User: The target is the PpiC domain of the chaperone SurA from Cupriavidus metallidurans: PTEFNVAQILVRVPEDASDAQKAQLKTKAEGLLKQVQGGADFAELAKANSEAPEASQGGSLGFREIGRLPAVFANAVVDLQPGAVVPEVLESANGFHVVKLVS

The starting design is a 65-residue minibinder: MSRRERRRRRRRERRELLEAYREMFLFYADQFPTLLSKAPSEEQRRKAVEIMGEFLADIYKKIQQ

How does it sit on the target?

Expert: It presents two helices. On the first, Phe27 lies against target Leu61, Arg64, Leu69 and Pro70, and Tyr28 hydrogen-bonds to target Gln8 and Glu54. On the second, Phe55 rests on target Leu10, Pro53 and Asn94, and Asp58 pairs with target Arg12. Every structure and binding effect here is computed, not measured.

User: Binder Phe27 covers the target's Leu61 patch, Leu35 meets target Pro53 and Glu54, and Lys38 grazes target Gln57. Is F27R/L35K/K38R likely to strengthen binding?

Expert: No, it probably weakens it greatly. The mutant cannot be placed reliably on the target. Putting charges where two hydrophobic side chains packed is a plausible cause, though no change is isolated.

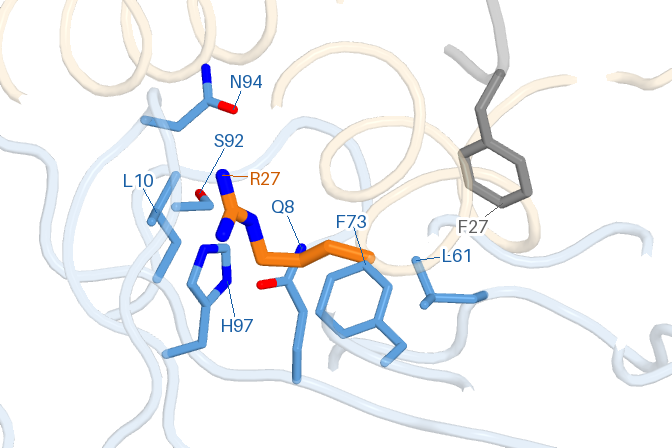
F27R overlaid on the earlier pose, with the old side chain gray, the new one orange, and target residues including Leu61 and Phe73 blue. In every panel, a dashed line is a polar contact in that particular model; some don't hold up in repeat predictions, and the text doesn't count them.

User: Binder Gln31 hydrogen-bonds to target Arg64, Phe55 covers target Leu10 and Pro53, and Asp58 pairs with target Arg12. Would Q31Y/F55M/D58E bind more weakly than the parent sequence, or more strongly?

Expert: Probably neither; the predictions are roughly equal, so the parent sequence stays. Tyr31 reaches target Glu54, Leu61 and the Ser60 backbone, while binder Tyr28 loses target Pro53 and Glu54. Met55 and Glu58 keep the old partners, probably because they preserve hydrophobicity and charge, respectively.

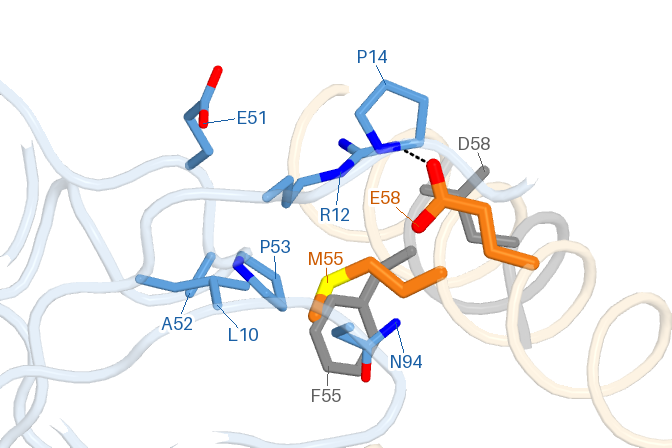
F55M/D58E beside target Leu10, Arg12, Pro53 and Asn94.

User: Binder Gln31 bonds to target Arg64, Ile59 leans on target Asn94, and Lys61 has no steady partner. Does Q31L/I59L/K61R cost us any binding?

Expert: No, it is predicted to gain binding, and becomes the parent sequence. Leu31 packs against target Leu61, Leu59 only brushes target Asn94, and Arg61 has no steady partner in this model. The hydrophobic pairing of leucines may explain the gain, but the three changes share the credit.

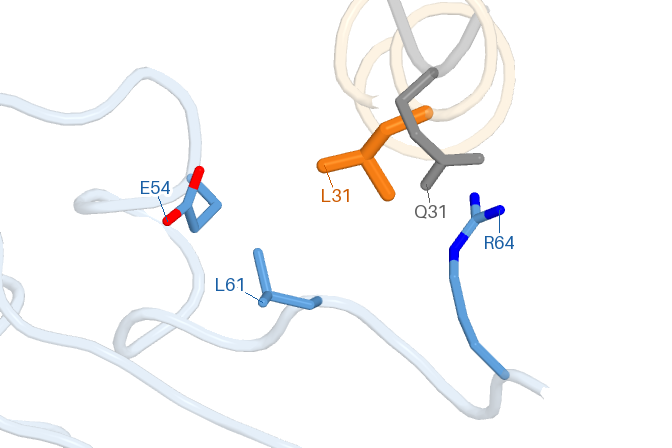
Q31L beside target Glu54, Leu61 and Arg64.

User: Binder Asp30 now pairs with target Arg64 and Arg68. Leu35 touches target Pro53 and Glu54, and its backbone bonds to target Gln57. Does D30E/L35I impair binding?

Expert: No; predicted binding is left intact, and the parent sequence stays. Glu30 keeps both salt bridges, and Ile35 keeps the packing without the backbone bond. Similar chemistry seems to suffice in this combination.

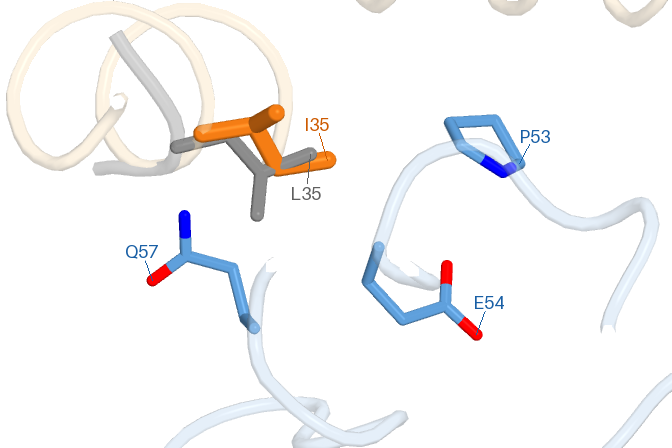
L35I beside target Pro53, Glu54 and Gln57.

User: Binder Glu23 contacts target Pro70 and the Ala71 backbone, while Leu35 and Phe55 both meet target Pro53. What does E23Y/L35N/F55L do to affinity?

Expert: It sharply reduces predicted affinity, and no dependable pose emerges. Polar Asn35 and smaller Leu55 may cover the target's proline poorly, although Tyr23 could also be responsible.

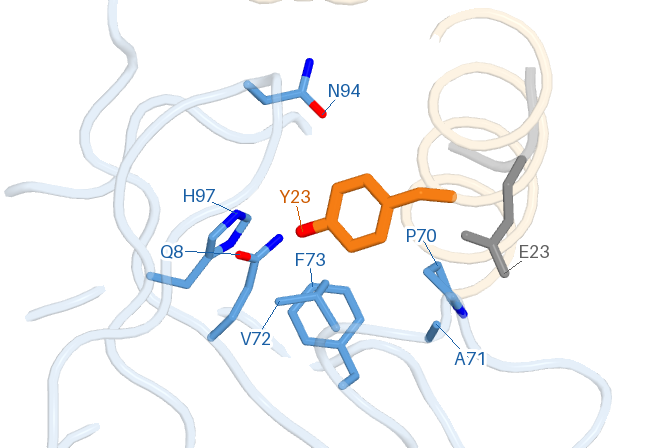
E23Y overlaid on the earlier pose, with target Pro70, Ala71 and Phe73.

User: Binder Ala20 makes no lasting target contact. Assess whether A20E damages binding.

Expert: It doesn't; modelled binding improves, and the change is carried forward. Glu20 lies against target Ala93 and hydrogen-bonds to its backbone. The longer side chain apparently brings an acceptor to a spot alanine cannot reach.

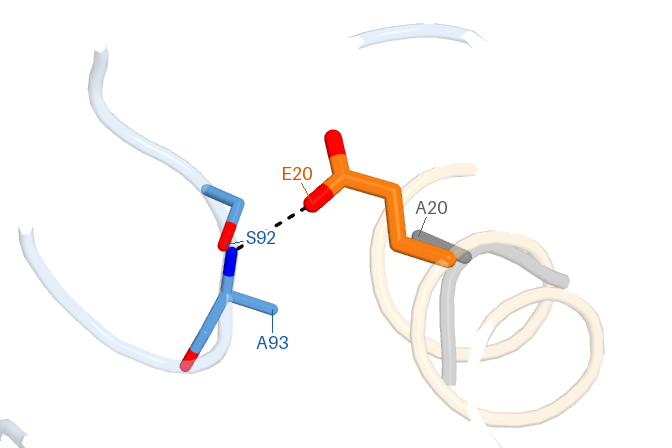
A20E beside target Ser92 and Ala93.

User: Binder Met24 rests on target Pro70, and Met52 on target Pro53. Is M24H/M52E likely to strengthen binding?

Expert: No, it is predicted to be neutral, and is not kept. His24 retains target Pro70 and adds a hydrogen bond to target Asn94, but Glu52 only skims target Pro53, and binder Tyr28 loses target Glu54. Gains and losses may cancel.

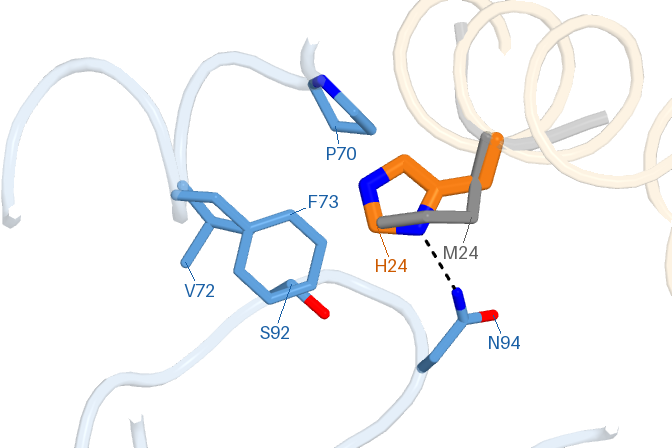
M24H beside target Pro70, Phe73 and Asn94.

User: With binder Met24 on target Pro70 and Ile51 on target Pro53, would M24L/I51Q bind more weakly or more strongly?

Expert: More strongly, the prediction says, making this the parent sequence. Leu24 keeps target Pro70, and Gln51 lightly touches target Pro53 and Ser56. Elsewhere, binder Glu20 gains target Ser92, Lys62 gains target Glu15, and Tyr28 loses target Glu54. Those three shifts also appear in the previous, neutral mutant, so the contacts don't explain the gain.

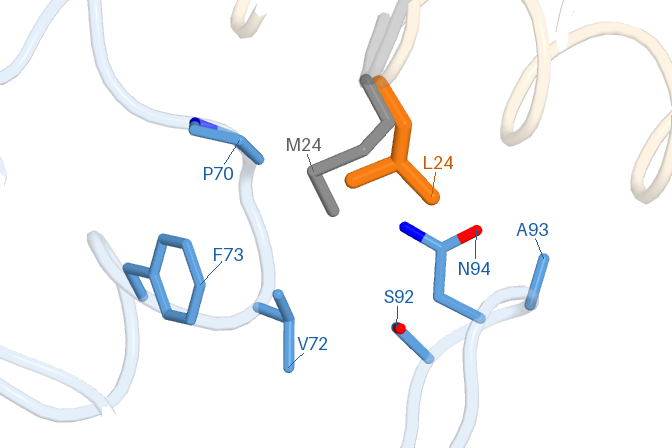
M24L beside target Pro70, Val72 and Phe73.

User: Binder Met52 still lies on target Pro53. Does M52D cost us anything?

Expert: Yes, much of the predicted binding is lost. Asp52 still touches that proline, but the binder's Leu35 backbone loses its bond to target Gln57. A short carboxylate may suit the nonpolar ring poorly. Glutamate was tolerated alongside M24H in an earlier parent sequence, so length or context may matter as well as charge.

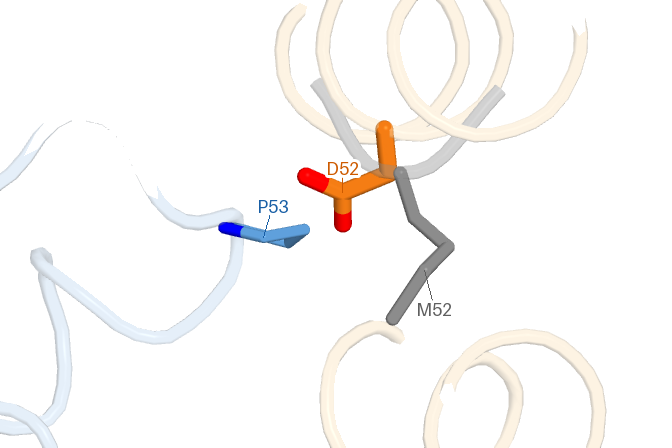
M52D beside target Pro53.

User: Binder Leu59 just brushes target Asn94. Does L59H impair binding?

Expert: Yes, computed binding is severely impaired, even though His59 hydrogen-bonds to that asparagine. The contacts don't account for this; perhaps a hydrophobic side chain here helps hold the binder's helices together.

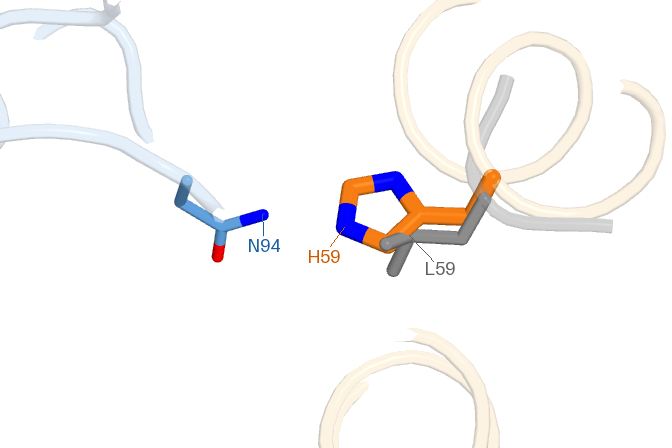
L59H beside target Asn94.

User: Binder Asp30 pairs with target Arg64 and Arg68, and Phe55 covers target Leu10, Arg12 and Pro53. What does D30E/F55E do to affinity?

Expert: Expected affinity falls steeply, and the mutant has no reliable placement. Charged Glu55 facing the target's leucine and proline is the likelier culprit, though it is not tested alone.

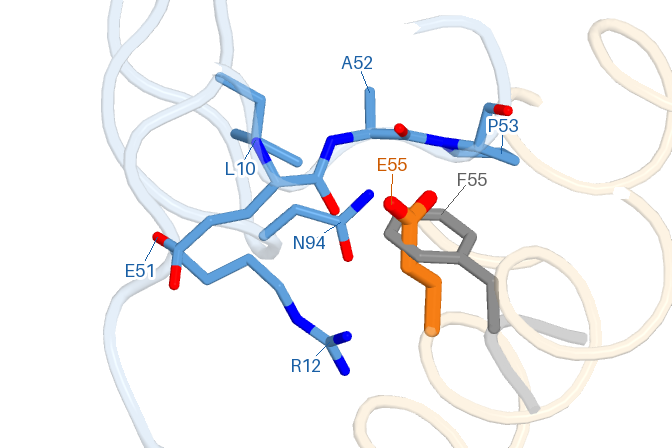
F55E overlaid on the earlier pose, with target Leu10, Arg12 and Pro53.

User: Binder Leu26 has no steady partner, binder Glu54 pairs with target Arg12, and Phe55 covers the target's Leu10 patch. Assess whether L26I/E54D/F55Q damages binding.

Expert: It does; predicted binding suffers badly. Ile26 stays clear of the target, Asp54 hardly reaches target Arg12, and Gln55 lies against target Asn94 instead. Binder Glu23 and Leu24 also leave target Pro70, suggesting that losing the ring and the salt bridge shifts the whole binder.

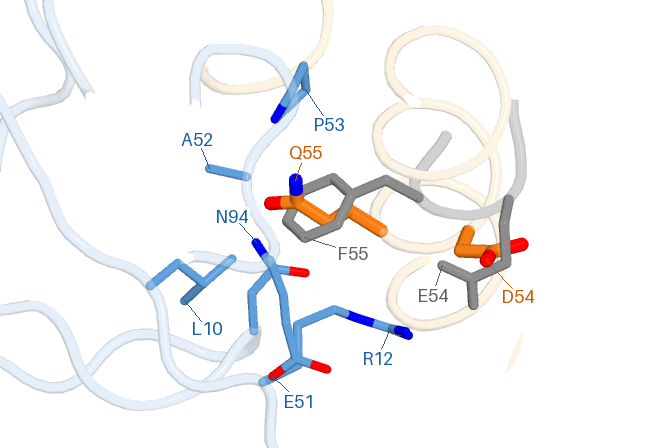
F55Q/E54D near target Leu10, Arg12 and Asn94, with the old binder overlaid on the new pose.

User: Binder Tyr21 touches target Ala93, Asp30 pairs with target Arg64 and Arg68, and binder Glu54 with target Arg12. Is Y21R/D30E/E54D likely to strengthen binding?

Expert: No, it is predicted to weaken it. Arg21 keeps target Ala93 and adds a salt bridge to target Glu15, and Glu30 keeps both arginines. Asp54 loses its partner, probably being too short, but any of the three changes could contribute.

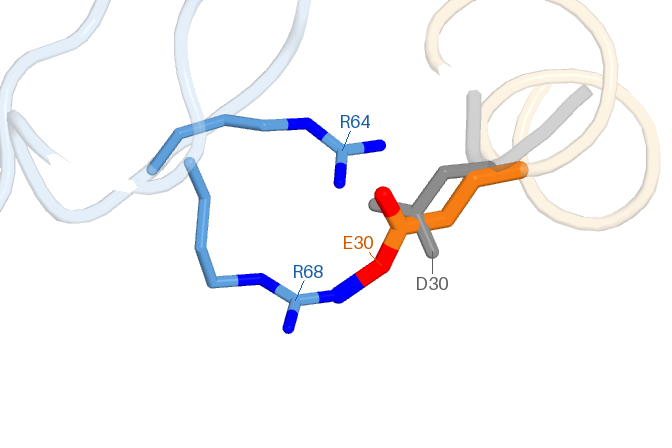
D30E beside target Arg64 and Arg68.

User: Binder Tyr28 bonds to target Gln8 and shares target Pro53 with Phe55, while Asp30 holds the two target arginines. Would Y28N/D30E/F55Q bind more weakly or more strongly?

Expert: Far more weakly, by prediction. Asn28 only grazes target Asn94, Glu30 keeps just target Arg68, and Gln55 makes glancing contacts. Binder Glu20 also leaves target Ser92 and Ala93. Two smaller amides probably cannot fill the space of two aromatic rings.

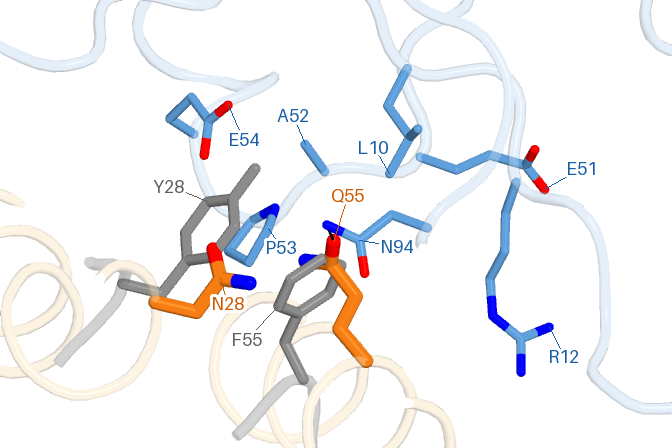
F55Q/Y28N beside target Leu10, Pro53 and Asn94.

User: Does D30E alone, at the binder aspartate bridging target Arg64 and Arg68, cost us anything?

Expert: Yes, predicted binding drops. Both salt bridges persist and binder Leu24 gains target Asn94, so the contacts offer no explanation. The change was neutral alongside L35I in an earlier parent sequence, so its cost may depend on context.

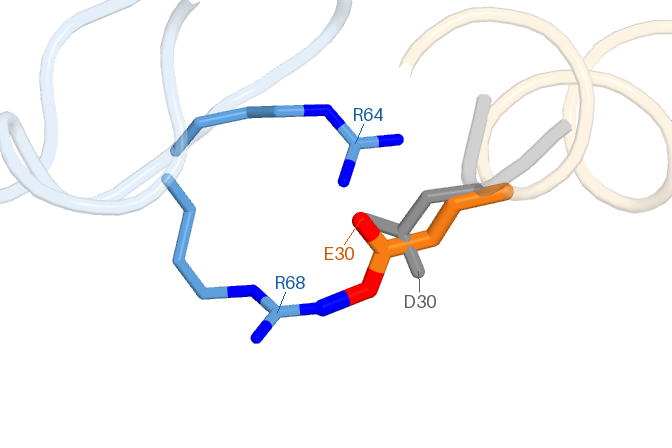
D30E with target Arg64 and Arg68.

User: Binder Ala39, in the loop, lightly touches target Gln57. Does A39K impair binding?

Expert: Yes, modelled binding is greatly impaired. Lys39 hydrogen-bonds to target Ser56 and binder Lys38 settles against target Gln57, but the Leu35 backbone loses its bond to that glutamine. The longer side chain may disturb how the end of the helix sits.

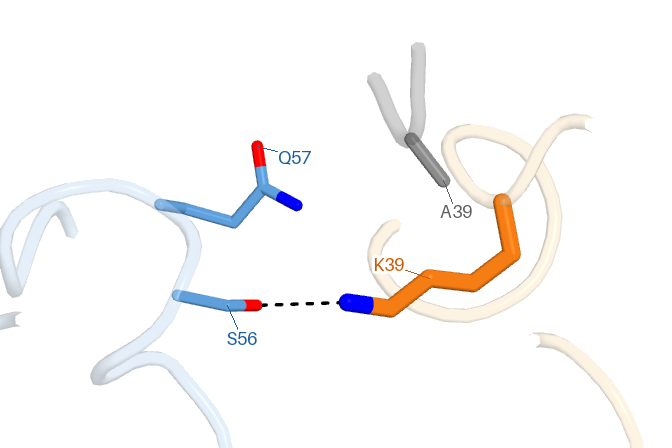
A39K beside target Ser56 and Gln57.

User: Which design comes out best, and what does this target want?

Expert: The best carries A20E/M24L/Q31L/I51Q/I59L/K61R and is predicted to bind far better than the start, with a confidently modelled interface: MSRRERRRRRRRERRELLEEYRELFLFYADLFPTLLSKAPSEEQRRKAVEQMGEFLADLYRKIQQ

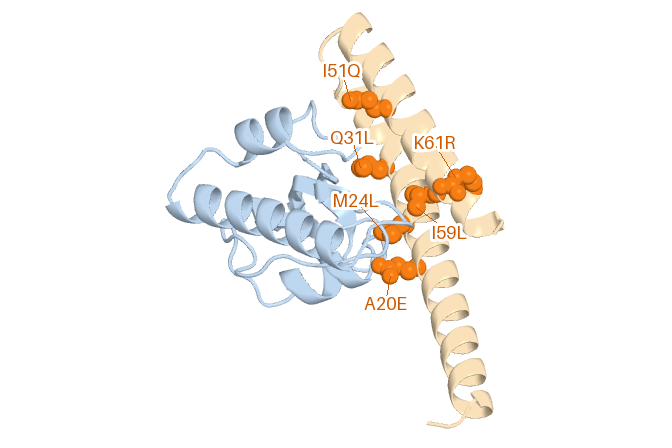
The final complex, with the target pale blue, the binder pale orange and side chains changed from the start as orange spheres.

The predictions favor a hydrophobic centre on the binder. Leu24, Phe27 and Leu31 cover the target's surface around Leu61 and Pro70, while Tyr28, Leu35, Met52 and Phe55 surround target Pro53, with Tyr28 also bonding to target Gln8. Position 55 appears to need a large nonpolar side chain: methionine is tolerated in combination, whereas every mutant carrying leucine, glutamine or glutamate there fares far worse, always alongside other changes.

Around that centre, they favor charged side chains of suitable reach: Glu20 for the target's Ala93 backbone, Glu23 for its Ala71 backbone, Asp30 for its Arg64 and Arg68, and binder Glu54 and Asp58 for its Arg12. In the final model, binder Arg61 also pairs with target Glu15.

They disfavor M52D, L59H, A39K and, less severely, D30E, each tested alone, as well as combinations that trade the central aromatic rings for polar or charged side chains. An added hydrogen bond or salt bridge does not by itself mean better predicted binding.